# A helical minibinder at the tryptophan of an SMI1/KNR4 protein

A tryptophan in a loop, with two aspartates close by in the chain, was the most distinctive residue of this site on an SMI1/KNR4 family protein from Streptomyces griseoluteus. The starting binder, 68 residues long, laid two helices against it. All structures and outcomes here came from computational prediction, not from measurement.

Target sequence: MGPPLLEPEIRAFEISHGIELPPQYRSFVAEVGDGPAGPAHGLLPLITPRPEADDGWAVDDEWARDRLPGRLASPFPLTEPAPGRLGAAAGTLTRGTLALADAGCGMYARLVLNGPHAGEIWLLDPDWGGFTPWERDFHSWYTKWLTGVSQPSQG

Starting binder: LRELLRLMEAFLDRSRAEFLETVFDFHSTPGHSRAESRGFDEFMRTVKRIFGKIADLYDELKAEVDRQ

Modelled complex:
């Protein structure tokens, strides 16, 4: 796990993007760390990409797109799940959300930043499942992973 | 015809649940090399795209039945 972020760093990120991070995630990056320990391919960093030994941890297009001006502050457009293949609509539907992790197989865990679903974790799967609620908050999502790695799945 | 649509929907729902369980169980299991994880993701993404096309066909069939 990388070091926790300093409060001025988190606040500068929030001010720069015009957002308030959901409290559980904000507390996690302030008190526990800014990845990479986490579900699947690991937590994406909020602020500073970290080189890893094998060059496999380069942040991707999802991470970079979130940092485009105005995207994080844009109203999250969904009140209901958007099932099914999304194609190009994935770029529009992910406004107002932050990628937390590459969940594998072209899927992402995304944190909703605003609106009635703020704080929820949604699964983005543009190829099949669409963009749908996954966990009710960051704590539930991260804790479920921790339980899974210490207690192998029960079929 | 409605019964066929119901069976297809049940198949897709079950297949989605099994797919997600398989992917999440793999990534929760320690000891995979990076190459193994990338290979698994690439293979399973191909499988997922096939199911995505089947789901599109279901949606087209449902829309046609609903027009009748």
């Amino acid at each position: 796990m990388g070091p926790p972020l300093l409060e001025p760093e988190i606040r500068a990120f929030e001010i720069s993007h015009g957002i308030e991070l959901p409290p559980q995630y904000r507390s996690f990056v302030a008190e526990v760390g800014d990845g990479p320990a986490g579900p699947a391919h690991g937590l994406l960093p909020l602020i500073t990409p970290r080189p890893e030994a094998d060059d496999g941890w380069a942040v991707d297009d999802e991470w970079a797109r979130d940092r485009l001006p105005g995207r994080l502050a844009s109203p999250f457009p969904l009140t209901e799940p958007a099932p099914g293949r999304l194609g190009a609509a994935a770029g529009t539907l992910t406004r107002g959300t932050l990628a937390l992790a590459d969940a594998g197989c072209g899927m992402y865990a995304r944190l909703v930043l605003n609106g009635p679903h703020a704080g929820e974790i949604w699964l983005l799967d543009p190829d099949w499942g669409g963009f749908t609620p996954w966990e009710r908050d960051f704590h539930s999502w991260y804790t479920k992973w921790l339980t899974g790695v210490s207690q192998p799945s029960q079929g | 015809l409605r019964e066929l649509l119901r069976l297809m929907e049940a198949f897709l729902d079950r297949s989605r649940a099994e797919f997600l369980e398989t992917v999440f169980d793999f990534h929760s299991t320690p000891g995979h090399s990076r190459a193994e994880s990338r290979g698994f993701d690439e293979f399973m993404r191909t499988v997922k795209r096939i199911f995505g096309k089947i789901a599109d066909l279901y949606d087209e069939l449902k829309a046609e039945v609903d027009r009748q």

In each round, a script made substitutions in the current lead, the best binder so far, and the variant was compared with that lead.

## The histidine edge and the charged contacts

Round 1 introduced E9K+S37I. Binder E9 had no lasting contact, and S37 grazed target H41. Predicted affinity rose, and the variant became the current lead. Neither new side chain did more at the interface, but binder F24 reached target W145, binder F40 met target C105, and binder H27 formed a backbone hydrogen bond with target A40. Any benefit was probably indirect.

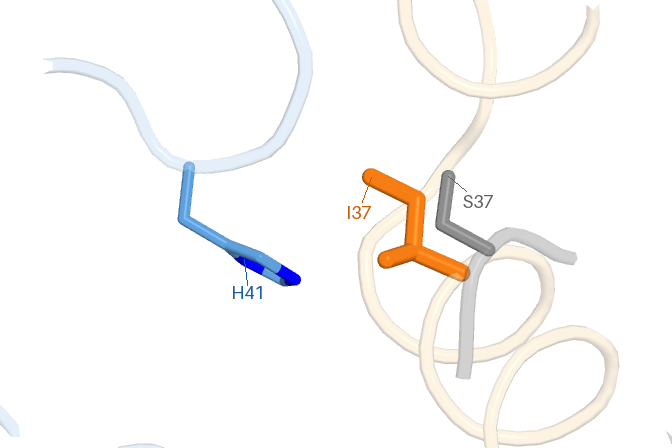
S37I beside target H41, with the old side chain in gray, the new one in orange and target residues in blue. Each close-up shows one of several predicted models, with close polar atoms joined by dashes; the description keeps to bonds found in a majority of the models.

In round 2, R16T+D56Y replaced two salt-bridging residues: R16 paired with target D125 and leaned on target W128, while D56 paired with target R85. The variant scored below the lead. T16 still touched the tryptophan and Y56 skimmed the arginine, but the pose shifted and both bridges vanished, a plausible cost of removing the charges.

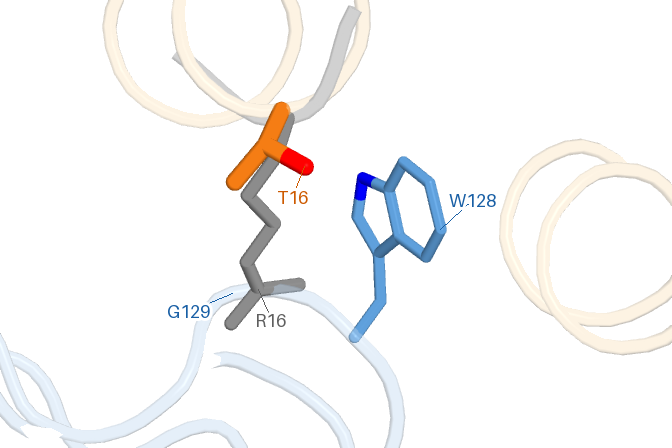
R16T near target W128 and G129, with the old binder laid onto the new pose.

Round 3 combined L12F+I37L+D56N. L12 and I37 brushed target W128 and H41, respectively, and D56 held target R85. Predicted affinity fell sharply. F12 added little, L37 lost contact, and neutral N56 only grazed the arginine. The missing charge may have contributed, though it was not tested alone.

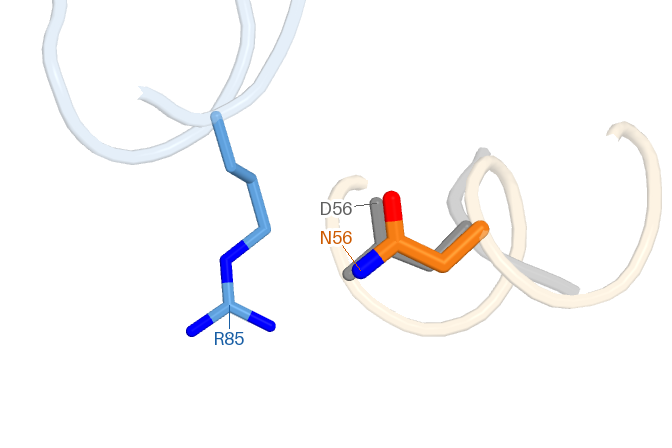
D56N beside target R85.

Round 4 brought R38H+F40P+R45H to the second helix. R38 had no stable partner, F40 rested on target C105, and R45 lay along target C105 and G106 while pairing with D127. The variant scored far below the lead, and no reliable pose emerged. Proline may have distorted the helix, and the shorter, mostly neutral histidine was unlikely to preserve the R45 salt bridge.

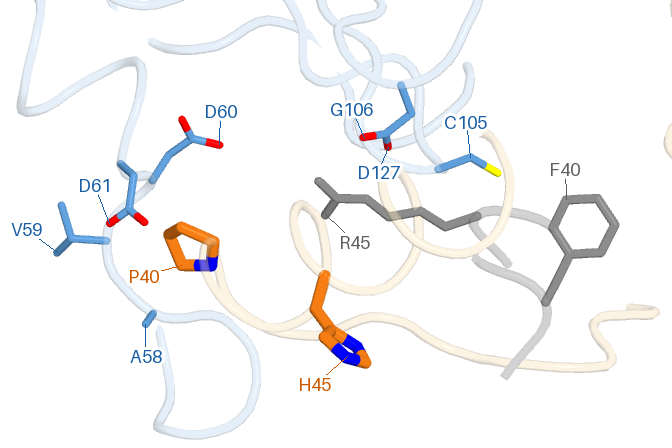
R45H and F40P laid onto the earlier pose, near target residues including C105, G106 and D127.

## The hydrophobic patch and its margins

Round 5 tested S15L+L20Y, where S15 skimmed target W128 and L20 sat against target M107. Predicted affinity held about level, and the lead was retained. L15 met the tryptophan, while Y20 kept M107, added target L123 and P152, and hydrogen-bonded to target D125. Binder R16 lost its bridge to that aspartate, so gains and losses may have cancelled.

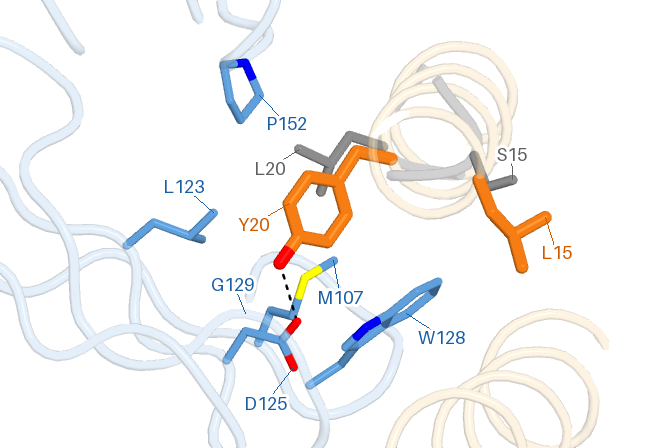
L20Y and S15L among target M107, L123, D125, W128 and P152.

F24L+S28N+G52A followed in round 6. F24 touched target W134 and W145; S28 lay loosely by target G148, and G52 by target R85, D127 and W128. Predicted affinity dropped steeply. L24 kept only W134, N28 hydrogen-bonded to target A40 and W145, and A52 met W128. These additions apparently failed to offset losses elsewhere, including binder H27's backbone bond, but no single cause stood out.

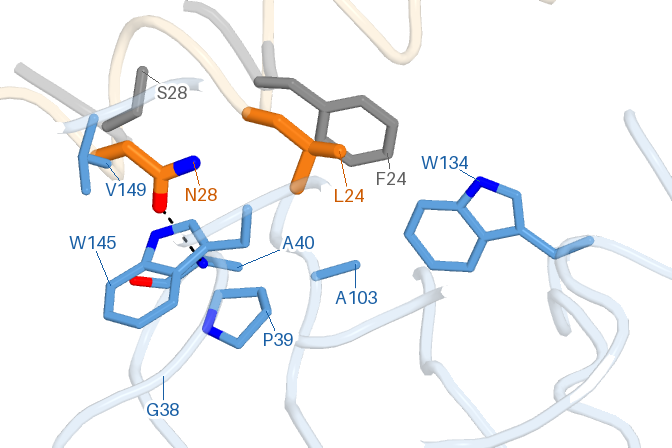
F24L and S28N near target A40, W134 and W145.

Round 7 paired A55L+D56N, at an alanine that brushed target W128 and the aspartate bridging to target R85. The result scored below the lead. L55 settled against target G84 and R85, and N56 hydrogen-bonded to R85, while binder H27 lost its backbone bond. A neutral hydrogen bond was probably a poor replacement for the charge pair.

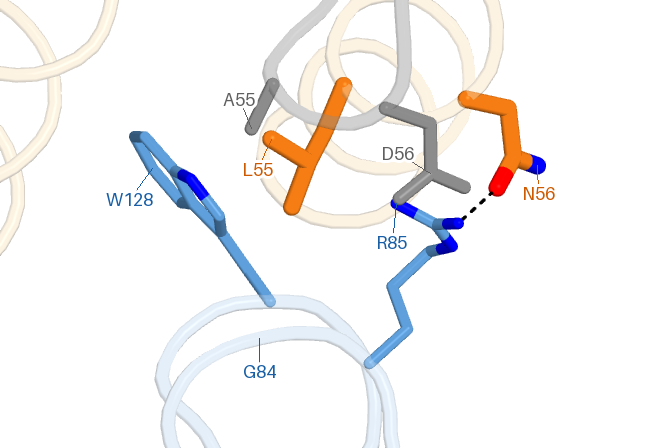
A55L and D56N beside target G84, R85 and W128.

Round 8 made V23L+D41H. V23 contacted target C105, and D41 hydrogen-bonded to target H41 while lying against G104 and C105. Predicted affinity fell a long way. L23 made only glancing contacts, and the binder's new histidine touched the target's H41 and C105 without that hydrogen bond. Larger side chains may have fitted poorly around the cysteine.

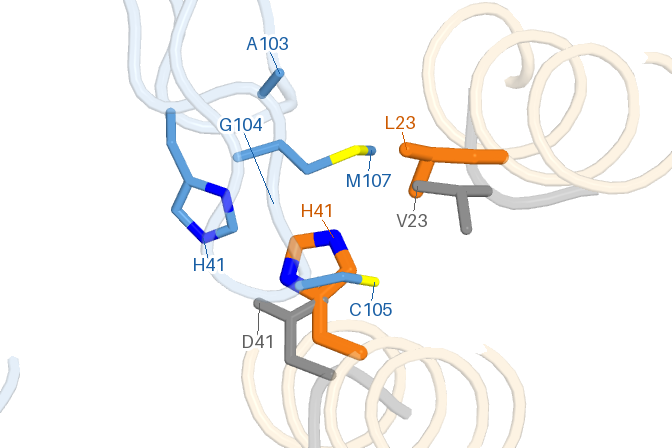
D41H and V23L around target H41, A103, G104, C105 and M107.

In round 9, R16V+K53W altered the arginine that engaged target D125 and W128, along with a lysine that grazed target R85. The variant scored well below the lead and could not be placed with confidence. Valine lacked arginine's reach and charge, though the bulky tryptophan could also have interfered.

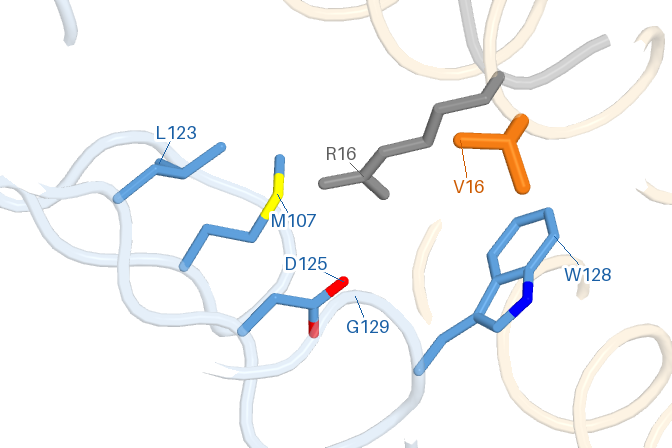
R16V near target M107, L123, D125, W128 and G129.

Round 10 tried F40D+D56Y, changing partners of target C105 and R85, respectively. Predicted affinity fell heavily, with no dependable model of the complex. Trading a nonpolar contact for a charge while removing a salt bridge may have weakened two parts of the interface at once.

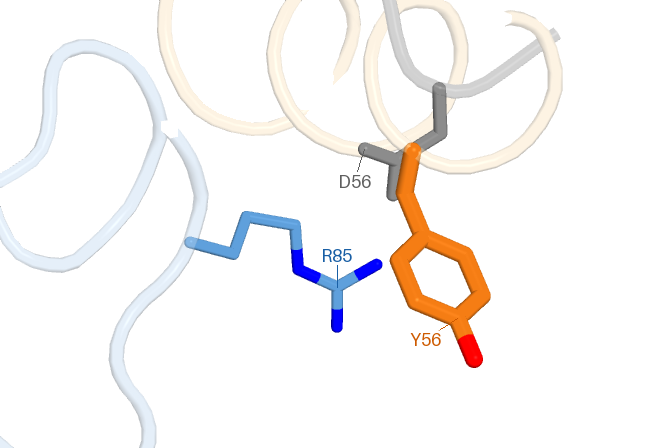
D56Y beside target R85.

## Between the target's W128 and W134

Round 11 introduced F24M+A35E+V47F. F24 lay against target W134 and W145, whereas A35 and V47 had no persistent contacts. Predicted affinity rose greatly, making this the current lead. In a shifted pose, M24 touched target L123 and W134, F47 reached target W128, and E35 stayed clear. Binder R16 gave up target D125, instead contacting G84 and G129 and hydrogen-bonding to the backbone of W128. Flexible methionine and the added ring may have favored this seating, but their effects were not separated.

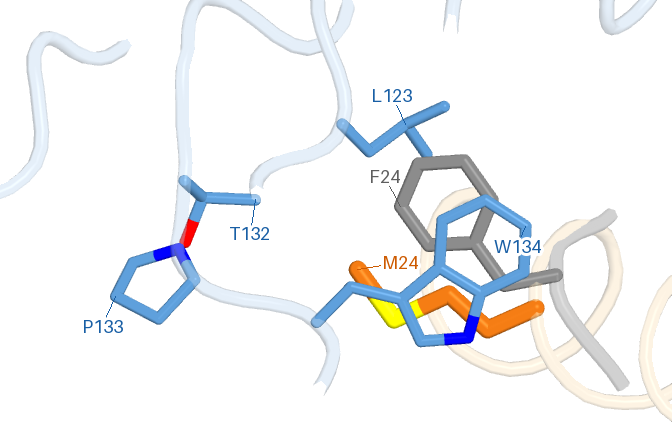
F24M near target L123, T132, P133 and W134, with the old binder laid onto the new pose.

Round 12 applied R16H+L20F. R16 held its new place by target G84, W128 and G129, and L20 now touched target G129 and T132. The variant scored far below the lead. The pose moved: H16 lost G84 and the backbone hydrogen bond, and F20 lay against target M107, L123 and W134. A shorter residue at 16, a bulkier one at 20, or both may have unseated the helix.

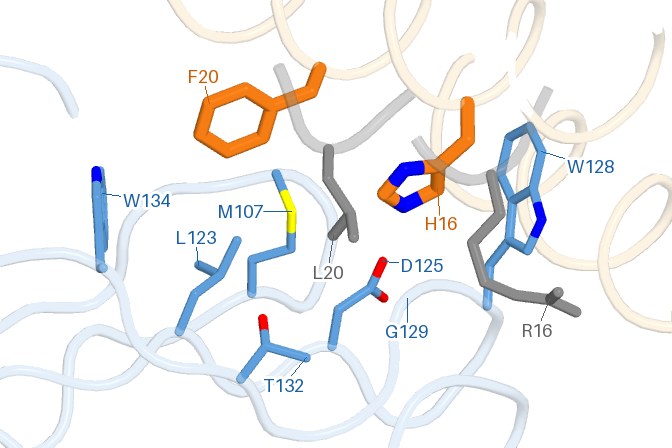
L20F and R16H among target M107, L123, W128, G129, T132 and W134.

In round 13 came R16K+M44F, affecting the same arginine and a methionine resting on target C105 and M107. Predicted affinity declined sharply. With the pose displaced, K16 retained only target W128, and F44 hardly reached C105. Positive charge alone may not have replaced arginine's hydrogen-bonding group, although the ring at 44 could equally have been responsible.

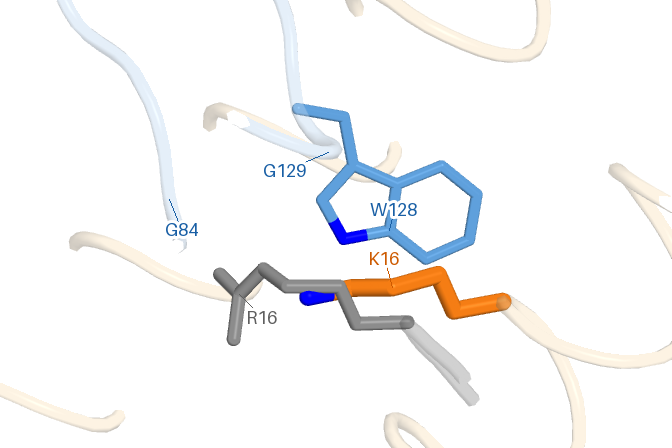
R16K beside target G84, W128 and G129.

## The second helix and the polar surroundings

Round 14 made M44P+F51M, where M44 contacted target C105 and M107, and F51 contacted target W128. The variant scored above the lead and replaced it. Both new residues kept those partners, and binder D41 regained target C105. Proline usually strains a helix, but its compact ring may have suited this spot; the contacts did not clearly explain the gain.

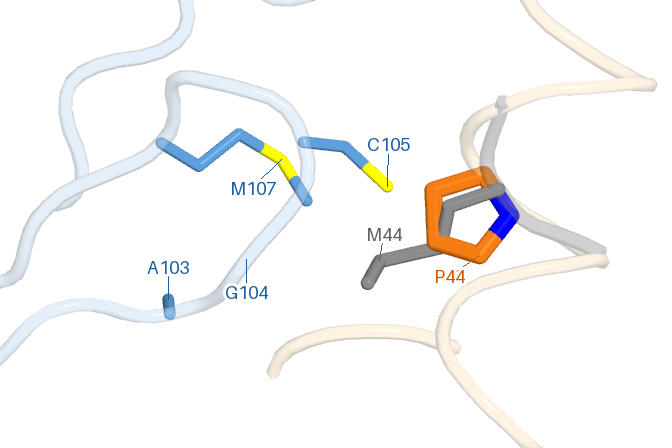
M44P against target A103, G104, C105 and M107.

A17D+M24K was the pair in round 15. A17 made no regular contact, and M24 lay against target L123 and W134. Predicted affinity was essentially unchanged, so the lead stayed. D17 remained unengaged, while K24 kept both contacts and hydrogen-bonded to target T132 and the backbone of P133. Lysine's hydrocarbon stem probably stood in for methionine, with no net gain from the new bonds.

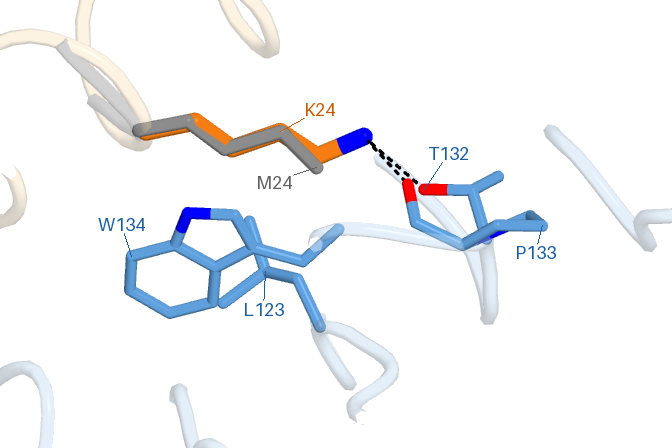
M24K among target L123, T132, P133 and W134.

Round 16 tested R34N+K48T. R34 brushed target D55; K48 bridged target D125 and D127, touched W128 and hydrogen-bonded to the backbone of C105. Predicted affinity fell. N34 had no partner, and T48 touched D127 and W128 without the salt bridges or hydrogen bond, the likelier source of the decline.

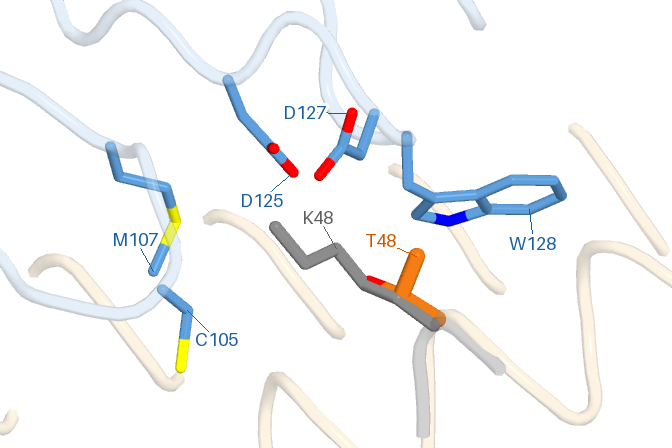
K48T near target C105, M107, D125, D127 and W128.

## What the site favored

The best design overall came from round 14. It carried E9K+F24M+A35E+S37I+M44P+V47F+F51M, had a confidently modelled interface, and scored far above the starting binder.

Final binder: LRELLRLMKAFLDRSRAEFLETVMDFHSTPGHSREEIRGFDEFPRTFKRIMGKIADLYDELKAEVDRQ

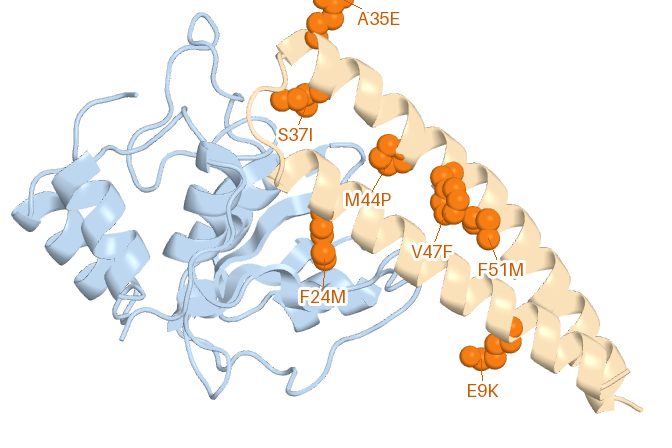
The final complex, with the target in pale blue, the binder in pale orange and side chains that differ from the start as orange spheres.

Since substitutions always came in groups, preferences at single positions remained inferences. The predictions favored surrounding target W128 with nonpolar binder residues (L12, F19, M51 and A55), plus an arginine at 16 able to reach its backbone. They favored a long, flexible side chain at binder position 24 against target L123 and W134, and modest nonpolar bulk at 23 and 44 beside target M107.

Around that core, the predictions favored matched polar partners: binder K48 for target D125 and D127, binder D41 for target H41, and binder D56, supported by D59, for target R85. The changes to avoid were those that accompanied lower predicted affinity: replacing R16, removing the charge at 41, 48 or 56, putting proline or aspartate at 40, or placing phenylalanine at 44.